The target is a bacterial DUF1330 domain-containing protein.

Target sequence: MAIDPQEDAINALLDLPEDQPIILMNLLRFNEGGEKTYEEYVRHCKVHGPRFGVEFVYLGKGGYAMVAEDGQAWDAVWIVRYPNSKQFFALLHDADFKSGFHLRGDSLQEAVLQVTTPWDI

Starting nanobody, numbered sequentially along the chain: EVQLVESGGGLVQAGGSLRLFCAASGFTFSSYGMAWLRQAPGKRREWVATIGKDGSTYYADSVKDRFTISRDNAKNTVSLQMNSLKPEDTAIYFCARGVLPGLPLPGGFYVYWGQGTQVTVSS

Backbone model:
């Protein structure tokens, strides 16, 4: 059950153009009791993220999957925008942010972390 | 190519001490953060401690002040000194390496794991 990115995915993120905004789609499946722990993680991110330009686009609890195959329903969805990869990694290096990062791992059974870019139609 | 081999596990009475070791190979050890995680029967893996390449340390609340993580870059080893052991510390303990050089993330972004070493704490 994956909750962490692979090395190749991290390298791909580092190769994005310097000005490229990152819209990270998080699909989340919680451990037993993990919803409460993830709420703490969200609050932690809301304290420390904004000084790195992080924007919290949407956080929603999972509901009915109106169209899905087995295993495609999630407990929560969190969409977060980072100004670029440099600020994303600057957040990860921040000592205050790091002090609460374990809350993410403690809360999750499985996750998708999918990088997207704006689609201007 | 990346290998992590844990050792030092065993049976110990409550209140006792044990020291775990992790031998690492297949990568530039001094460039990565390292961690210990544990898994009790019927439970998920739980983060225990992290050490950055600069020697900075982070601990789960359940083990803080009882466990000490350390590293020896000359020997490519990570150690976990476990004191004041409790029955709830009974688990398989795993050594893990971080995904990104120079970025120790407490409790996350670990992509390589060892086979684990069993620690059993009797009451």
């Amino acid at each position: 059950m994956a909750i962490d990115p692979q090395e190749d995915a991290i390298n791909a993120l580092l190769d994005l153009p310097e000005d490229q905004p990152i819209i990270l789609m998080n699909l989340l499946r919680f451990n037993e009791g993990g919803e409460k722990t993830y709420e703490e993680y969200v609050r932690h991110c809301k304290v420390h993220g904004p000084r790195f330009g992080v924007e919290f686009v949407y956080l929603g609890k999972g509901g009915y999957a109106m169209v899905a195959e087995d295993g495609q329903a999630w407990d929560a969805v969190w969409i977060v925008r980072y100004p670029n990869s440099k600020q994303f990694f600057a957040l990860l290096h921040d000592a205050d942010f790091k002090s609460g990062f374990h809350l993410r791992g403690d809360s999750l059974q499985e996750a998708v972390l999918q990088v997207t870019t704006p689609w201007d139609i | 190519e990346v290998q992590l081999v844990e050792s030092g596990g065993g049976l110990v009475q409550a209140g006792g001490s044990l020291r775990l070791f992790c031998a690492a190979s297949g990568f530039t050890f001094s460039s990565y953060g390292m961690a210990w995680l544990r898994q009790a029967p019927g439970k998920r893996r739980e983060w225990v401690a992290t050490i950055g390449k600069d020697g900075s340390t982070y601990y789960a609340d359940s083990v803080k002040d009882r466990f000490t993580i350390s590293r020896d870059n000359a020997k490519n080893t990570v150690s976990l000194q476990m004191n004041s052991l409790k029955p709830e510390d009974t688990a398989i303990y795993f050594c893990a390496r971080g995904v990104l050089p120079g970025l120790p993330l407490p409790g996350g972004f670990y992509v390589y794991w060892g086979q684990g070493t069993q620690v059993t704490v009797s009451s």

Every structure and outcome here comes from comparing computer predictions, not from measurement.

## Candidate 1: Pro104Tyr and Phe109Trp

With Pro104Tyr and Phe109Trp in the binder's CDR3 loop, predicted engagement with the target intensified. Pro104 had only grazed target Lys98, whereas tyrosine rested against it. Trp109 kept phenylalanine's contacts with target Asp4, Pro5 and Phe101, and its larger ring also reached the hydrophobic Ile10, Phe88 and Leu92.

Binder Leu105 lost contact with target Lys98, as did binder Val111 with target Gln6. The added packing probably outweighed those losses, though neither edit can be credited alone. Both were carried forward.

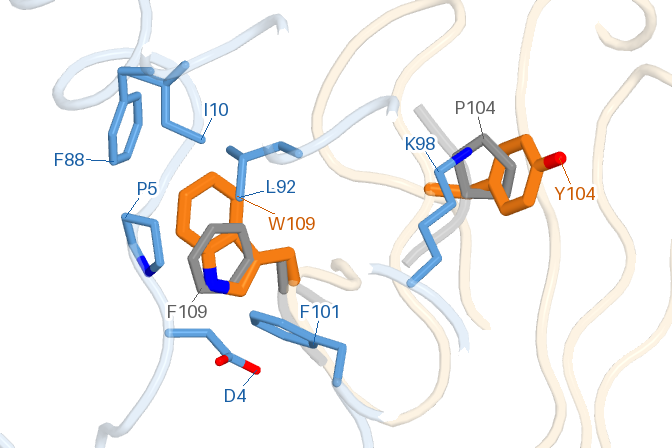
Pro104Tyr and Phe109Trp, with old side chains in gray, new ones in orange, and target residues including Ile10, Phe88, Leu92 and Lys98 in blue. Dashes in these pictures mark polar contacts in a single prediction; the text counts only contacts that most of the models share.

## Candidate 2: Val111Ala

With Val111Ala in CDR3, affinity was predicted to increase over the best design so far. Neither valine nor the smaller alanine touched the target steadily in this background, so the contacts don't explain the gain. The edit was kept.

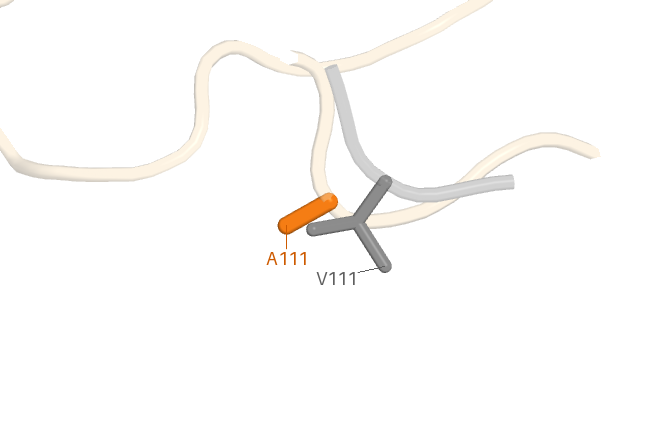
Val111Ala, with no target residue near enough to draw.

## Candidate 3: Tyr58Ala

For this binder, Tyr58Ala in CDR2 hindered modelled binding. Tyrosine had lain against target Lys98 and Ser99, which alanine's methyl group was apparently too short to reach. Binder Tyr104 also lost its packing against Lys98. Tyr58 stayed.

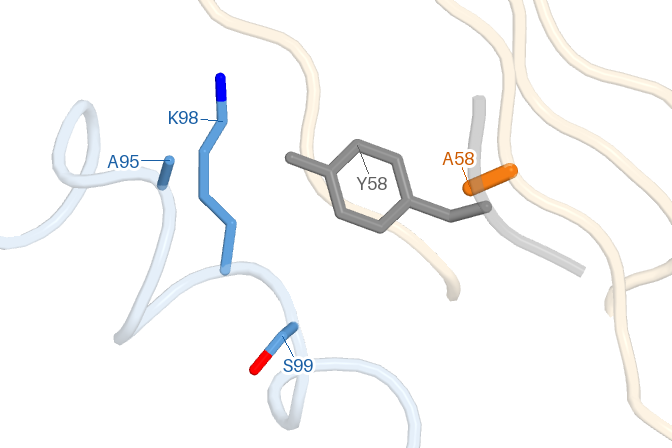
Tyr58Ala beside target Ala95, Lys98 and Ser99.

## Candidate 4: Ser56Asp

Ser56Asp in CDR2 was evaluated next, and the computed call was roughly neutral. Neither residue had a steady partner on the target, which may be why the negative charge mattered little. Binder Tyr104 did lose its backbone hydrogen bond to target Lys98. The edit was not adopted.

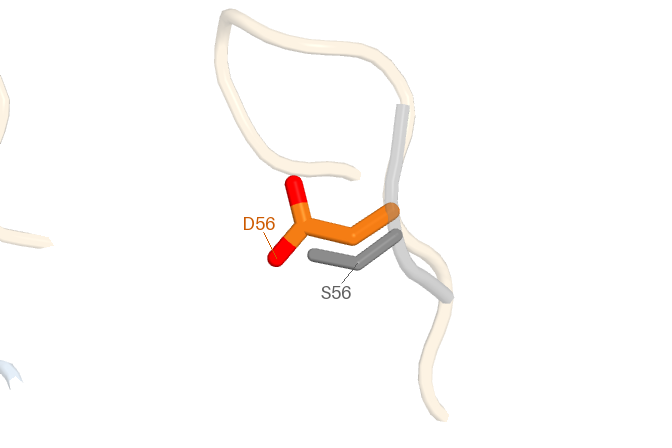
Ser56Asp, with no target residue close enough to show.

## Candidate 5: Leu103Asp and Gly107His

Next came Leu103Asp with Gly107His, both in CDR3. Predicted call: greatly reduced binding. Leu103 had leaned on target Leu92 and His93, while Gly107 skimmed target His102 and Gly105. The variant could not be placed reliably and was dropped. A charge on a hydrophobic contact or crowding at the glycine could each be responsible.

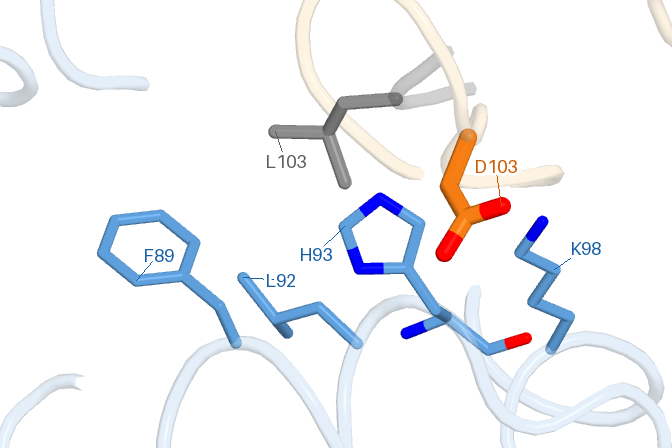
Leu103Asp, laid onto the earlier design's pose, near target Phe89, Leu92, His93 and Lys98.

## Candidate 6: Gly102Gln and Trp109Ile

With the CDR3 edits Gly102Gln and Trp109Ile, modelled engagement faded sharply. Binder Gly102 had only brushed target His93, but Trp109 had covered a broad hydrophobic patch. No dependable binding arrangement emerged for the variant. Isoleucine may be too small to replace the ring, or glutamine may have disturbed the loop. Neither was kept.

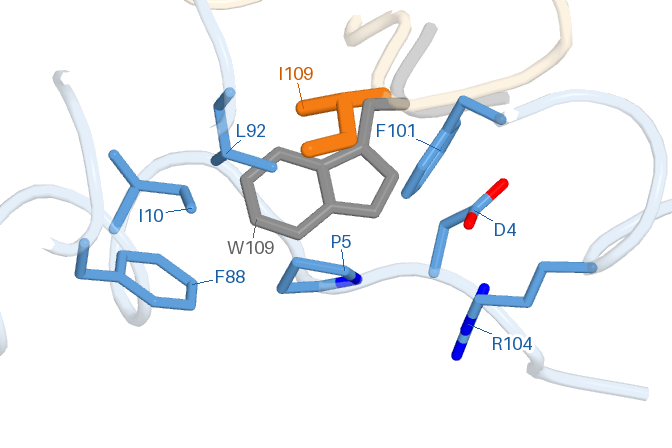
Trp109Ile among target residues including Pro5, Ile10, Phe88, Leu92 and Phe101.

## Candidate 7: Pro106Phe

With Pro106Phe in CDR3, affinity was expected to fall steeply. Phenylalanine preserved the contact with target Lys98 and the backbone-to-backbone hydrogen bond with His102, and added Ser99. Binder Leu105 also regained Lys98. These contacts don't explain the fall, but proline's ring restricts the backbone and may have held the loop in shape. Pro106 stayed.

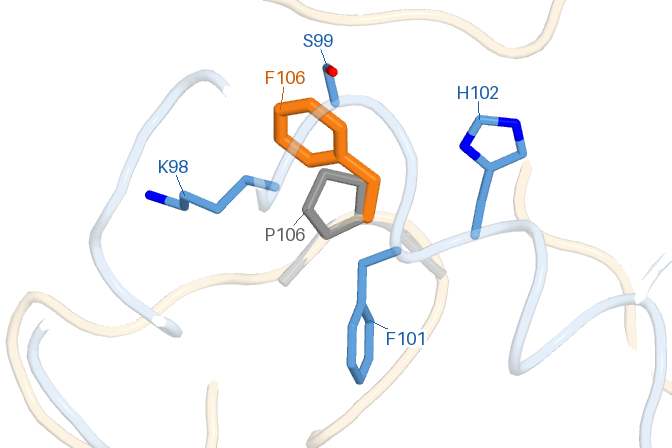
Pro106Phe beside target Lys98, Ser99, Phe101 and His102.

## Candidate 8: Tyr58Glu

For this binder, Tyr58Glu in CDR2 badly hindered predicted binding. Glutamate could in principle pair with target Lys98, yet it lost tyrosine's contacts with both Lys98 and Ser99. A new contact between binder framework Arg44 and target Asp106 did not compensate. As with alanine, the missing ring seemed to matter, and Tyr58 was retained.

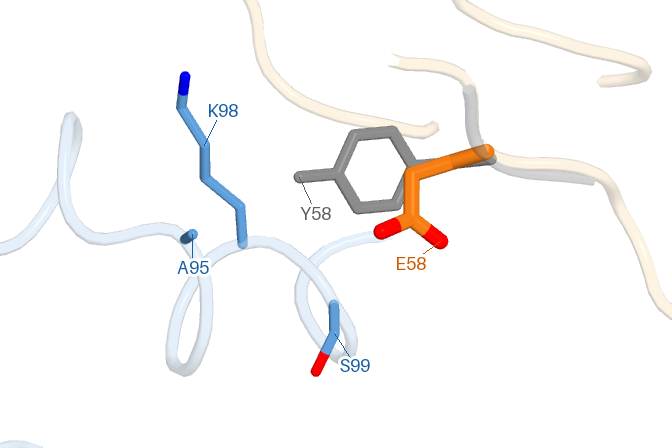
Tyr58Glu near target Ala95, Lys98 and Ser99.

## Candidate 9: Leu103Tyr and Gly107Glu

Leu103Tyr and Gly107Glu were evaluated together in CDR3, and the predicted call was strongly unfavorable. The binder's placement became too uncertain to say what replaced leucine's contacts with target Leu92 and His93. Both edits added bulk, and glutamate brought a charge where glycine had skirted target His102 and Gly105. Either could have hurt, and both were discarded.

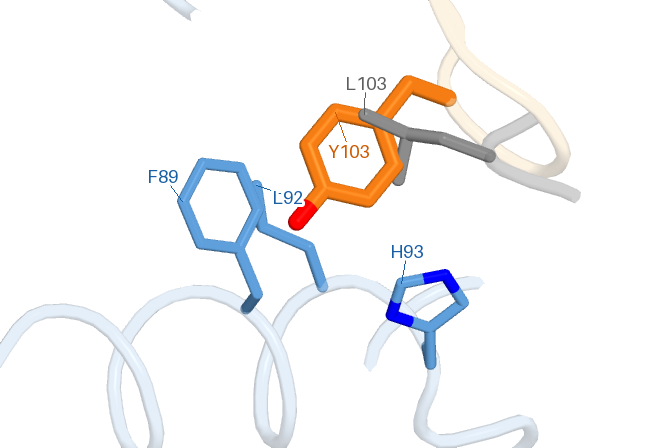
Leu103Tyr, superimposed on the earlier design's pose, with target Phe89, Leu92 and His93.

## Candidate 10: Gly107Ser

Then came Gly107Ser alone. Predicted call: much weaker binding. Even this small side chain, where CDR3 had passed close to target His102 and Gly105, left the binder without a reliable placement. The loop probably needs glycine's tiny size or unusual backbone angles here. Losing Gly107 might therefore have been enough to sink candidates 5 and 9 too. Glycine stayed.

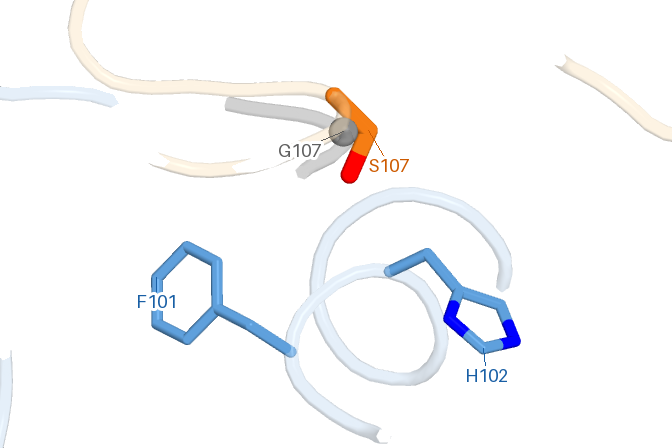
Gly107Ser next to target Phe101 and His102.

## Candidate 11: Leu103Trp and Leu105Tyr

With Leu103Trp and Leu105Tyr in CDR3, computed engagement faded markedly. Trp103 kept target His93 but traded Leu92 for Leu14 and Phe89. Tyr105 held leucine's contacts with target Leu92 and Phe101 and added Lys98. Reaching more of the target was not enough, perhaps because one or both rings strained the loop's fit. Both leucines remained.

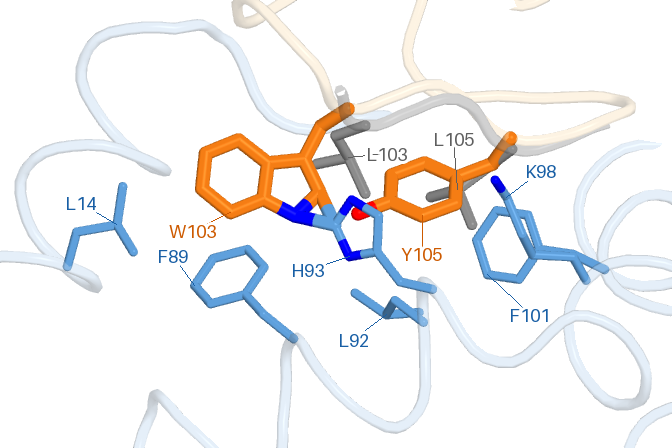
Leu103Trp and Leu105Tyr with target Leu14, Phe89, Leu92, His93, Lys98 and Phe101.

## Candidate 12: Gly108Val

With Gly108Val in CDR3, predicted affinity decreased sharply. Glycine had lightly touched target Asp4 and Phe101, and the valine variant had no trustworthy position on the target. A branched side chain may crowd this spot or restrict the backbone just before binder Trp109. The edit was set aside.

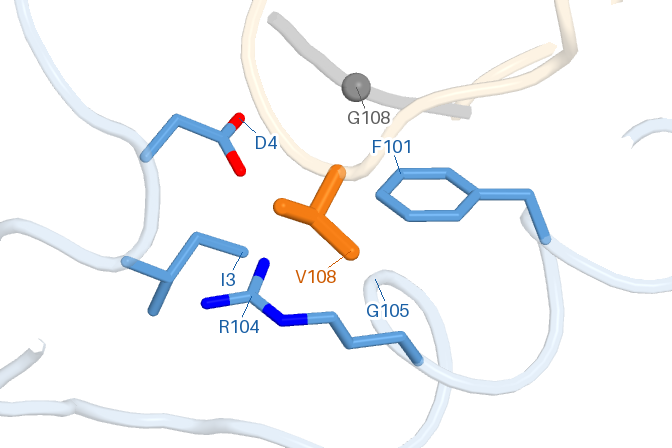
Gly108Val, laid onto the earlier design's pose, near target Ile3, Asp4, Phe101, Arg104 and Gly105.

## Candidate 13: Pro106Glu

For this binder, Pro106Glu in CDR3 was predicted to hinder binding severely. The contact with target Lys98 and the backbone bond to His102 survived. Elsewhere, binder Arg97 gained a salt bridge to target Glu7, and binder Val99 and Leu105 picked up Gln6 and Lys98, respectively, while binder Tyr104 stopped packing against Lys98.

That reshuffling hardly explains so large a loss. Since phenylalanine also fared poorly, proline's rigidity seemed the likelier factor, and Pro106 was kept.

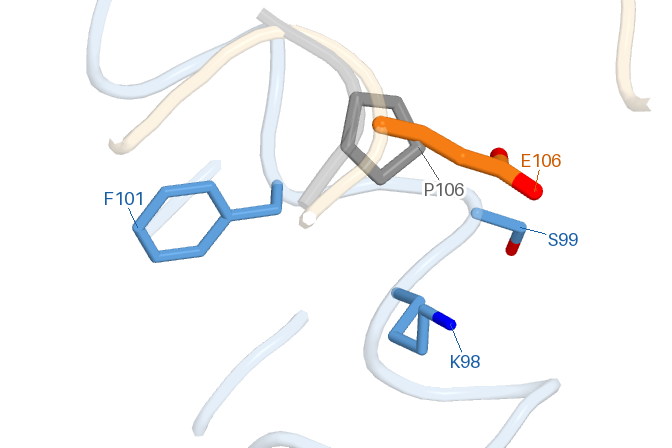
Pro106Glu alongside target Lys98, Ser99 and Phe101.

## Candidate 14: Lys53Asn

Lys53Asn in CDR2 was evaluated, and the predicted effect on binding was favorable. It replaced a long, positive side chain with a short, neutral one. Neither made steady contact with the target, so the contacts offer no explanation. Asn53 joined the best design so far.

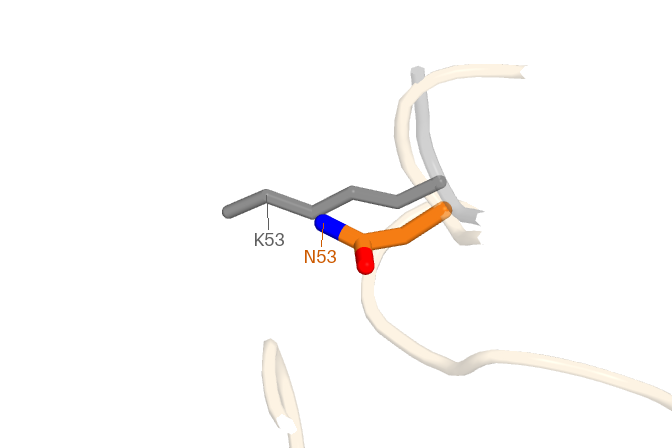
Lys53Asn, with no target residue within drawing range.

## Candidate 15: Trp109Lys

Next was Trp109Lys in CDR3. Predicted call: far weaker binding. The backbone hydrogen bond to target Asp4 survived, but the packing against Asp4, Pro5, Ile10, Phe88, Leu92 and Phe101 vanished. Binder Tyr104 also lost its backbone bond to target Lys98. A flexible, charged chain was probably a poor match for this greasy patch, and Trp109 stayed.

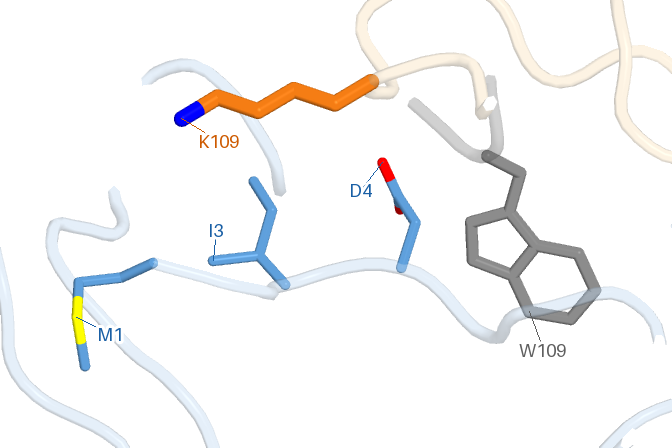
Trp109Lys, with the old binder laid onto the new pose, near target Met1, Ile3 and Asp4.

## Candidate 16: Leu105Ile

The Leu105Ile variant's modelled engagement with the target faded. Both residues met target Leu92 and Phe101 from CDR3, so the contacts don't account for the difference. Isoleucine branches closer to the backbone, which may suit the loop less well. The edit was not kept.

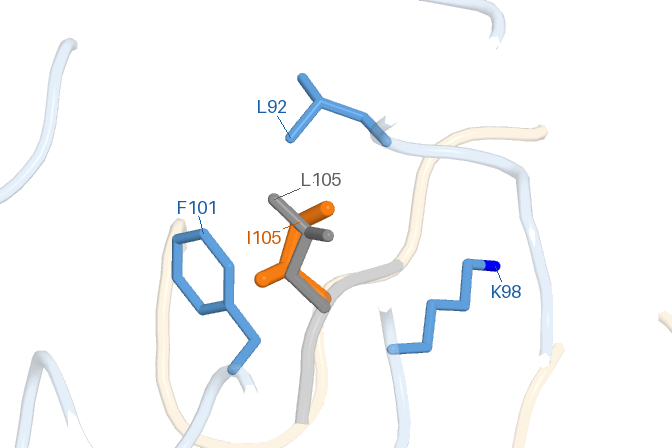
Leu105Ile beside target Leu92, Lys98 and Phe101.

## The overall best design

The best design was candidate 14, carrying Lys53Asn, Pro104Tyr, Phe109Trp and Val111Ala. It was predicted to bind far better than the start, with a confidently modelled interface.

Final sequence: EVQLVESGGGLVQAGGSLRLFCAASGFTFSSYGMAWLRQAPGKRREWVATIGNDGSTYYADSVKDRFTISRDNAKNTVSLQMNSLKPEDTAIYFCARGVLPGLYLPGGWYAYWGQGTQVTVSS

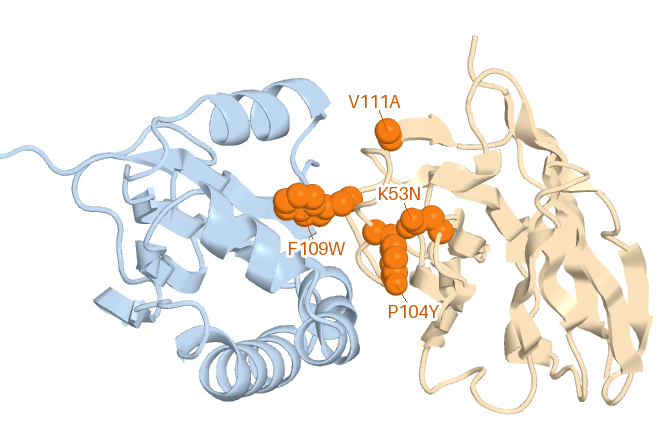
The final complex, with the target in pale blue, the binder in pale orange and side chains that differ from the start as orange spheres.

## What this target wants

The predictions favor a largely hydrophobic CDR3. Binder position 109 suits a large aromatic, with tryptophan covering the target patch around Ile10, Phe88, Leu92 and Phe101 while its backbone bonds to Asp4. Leucine is preferred at 105. Binder Val99 and Leu100 meet target Glu7 and Ile10, and Leu103 meets His93, though none of these was edited alone.

Around target Lys98, the favored design has tyrosines at binder positions 58 and 104, the latter adding hydrogen bonds, and proline at 106. Binder framework residues Arg44 and Trp47 add contacts with target Asn31 and His102, respectively. Binder Asn53 and Ala111 are favored despite making no steady contact.

The predictions argue against removing the ring at 58, putting a charge at 109, enlarging both leucines at 103 and 105, or replacing Pro106, Gly107 or Gly108, which probably shape the loop that presents Trp109 to the target.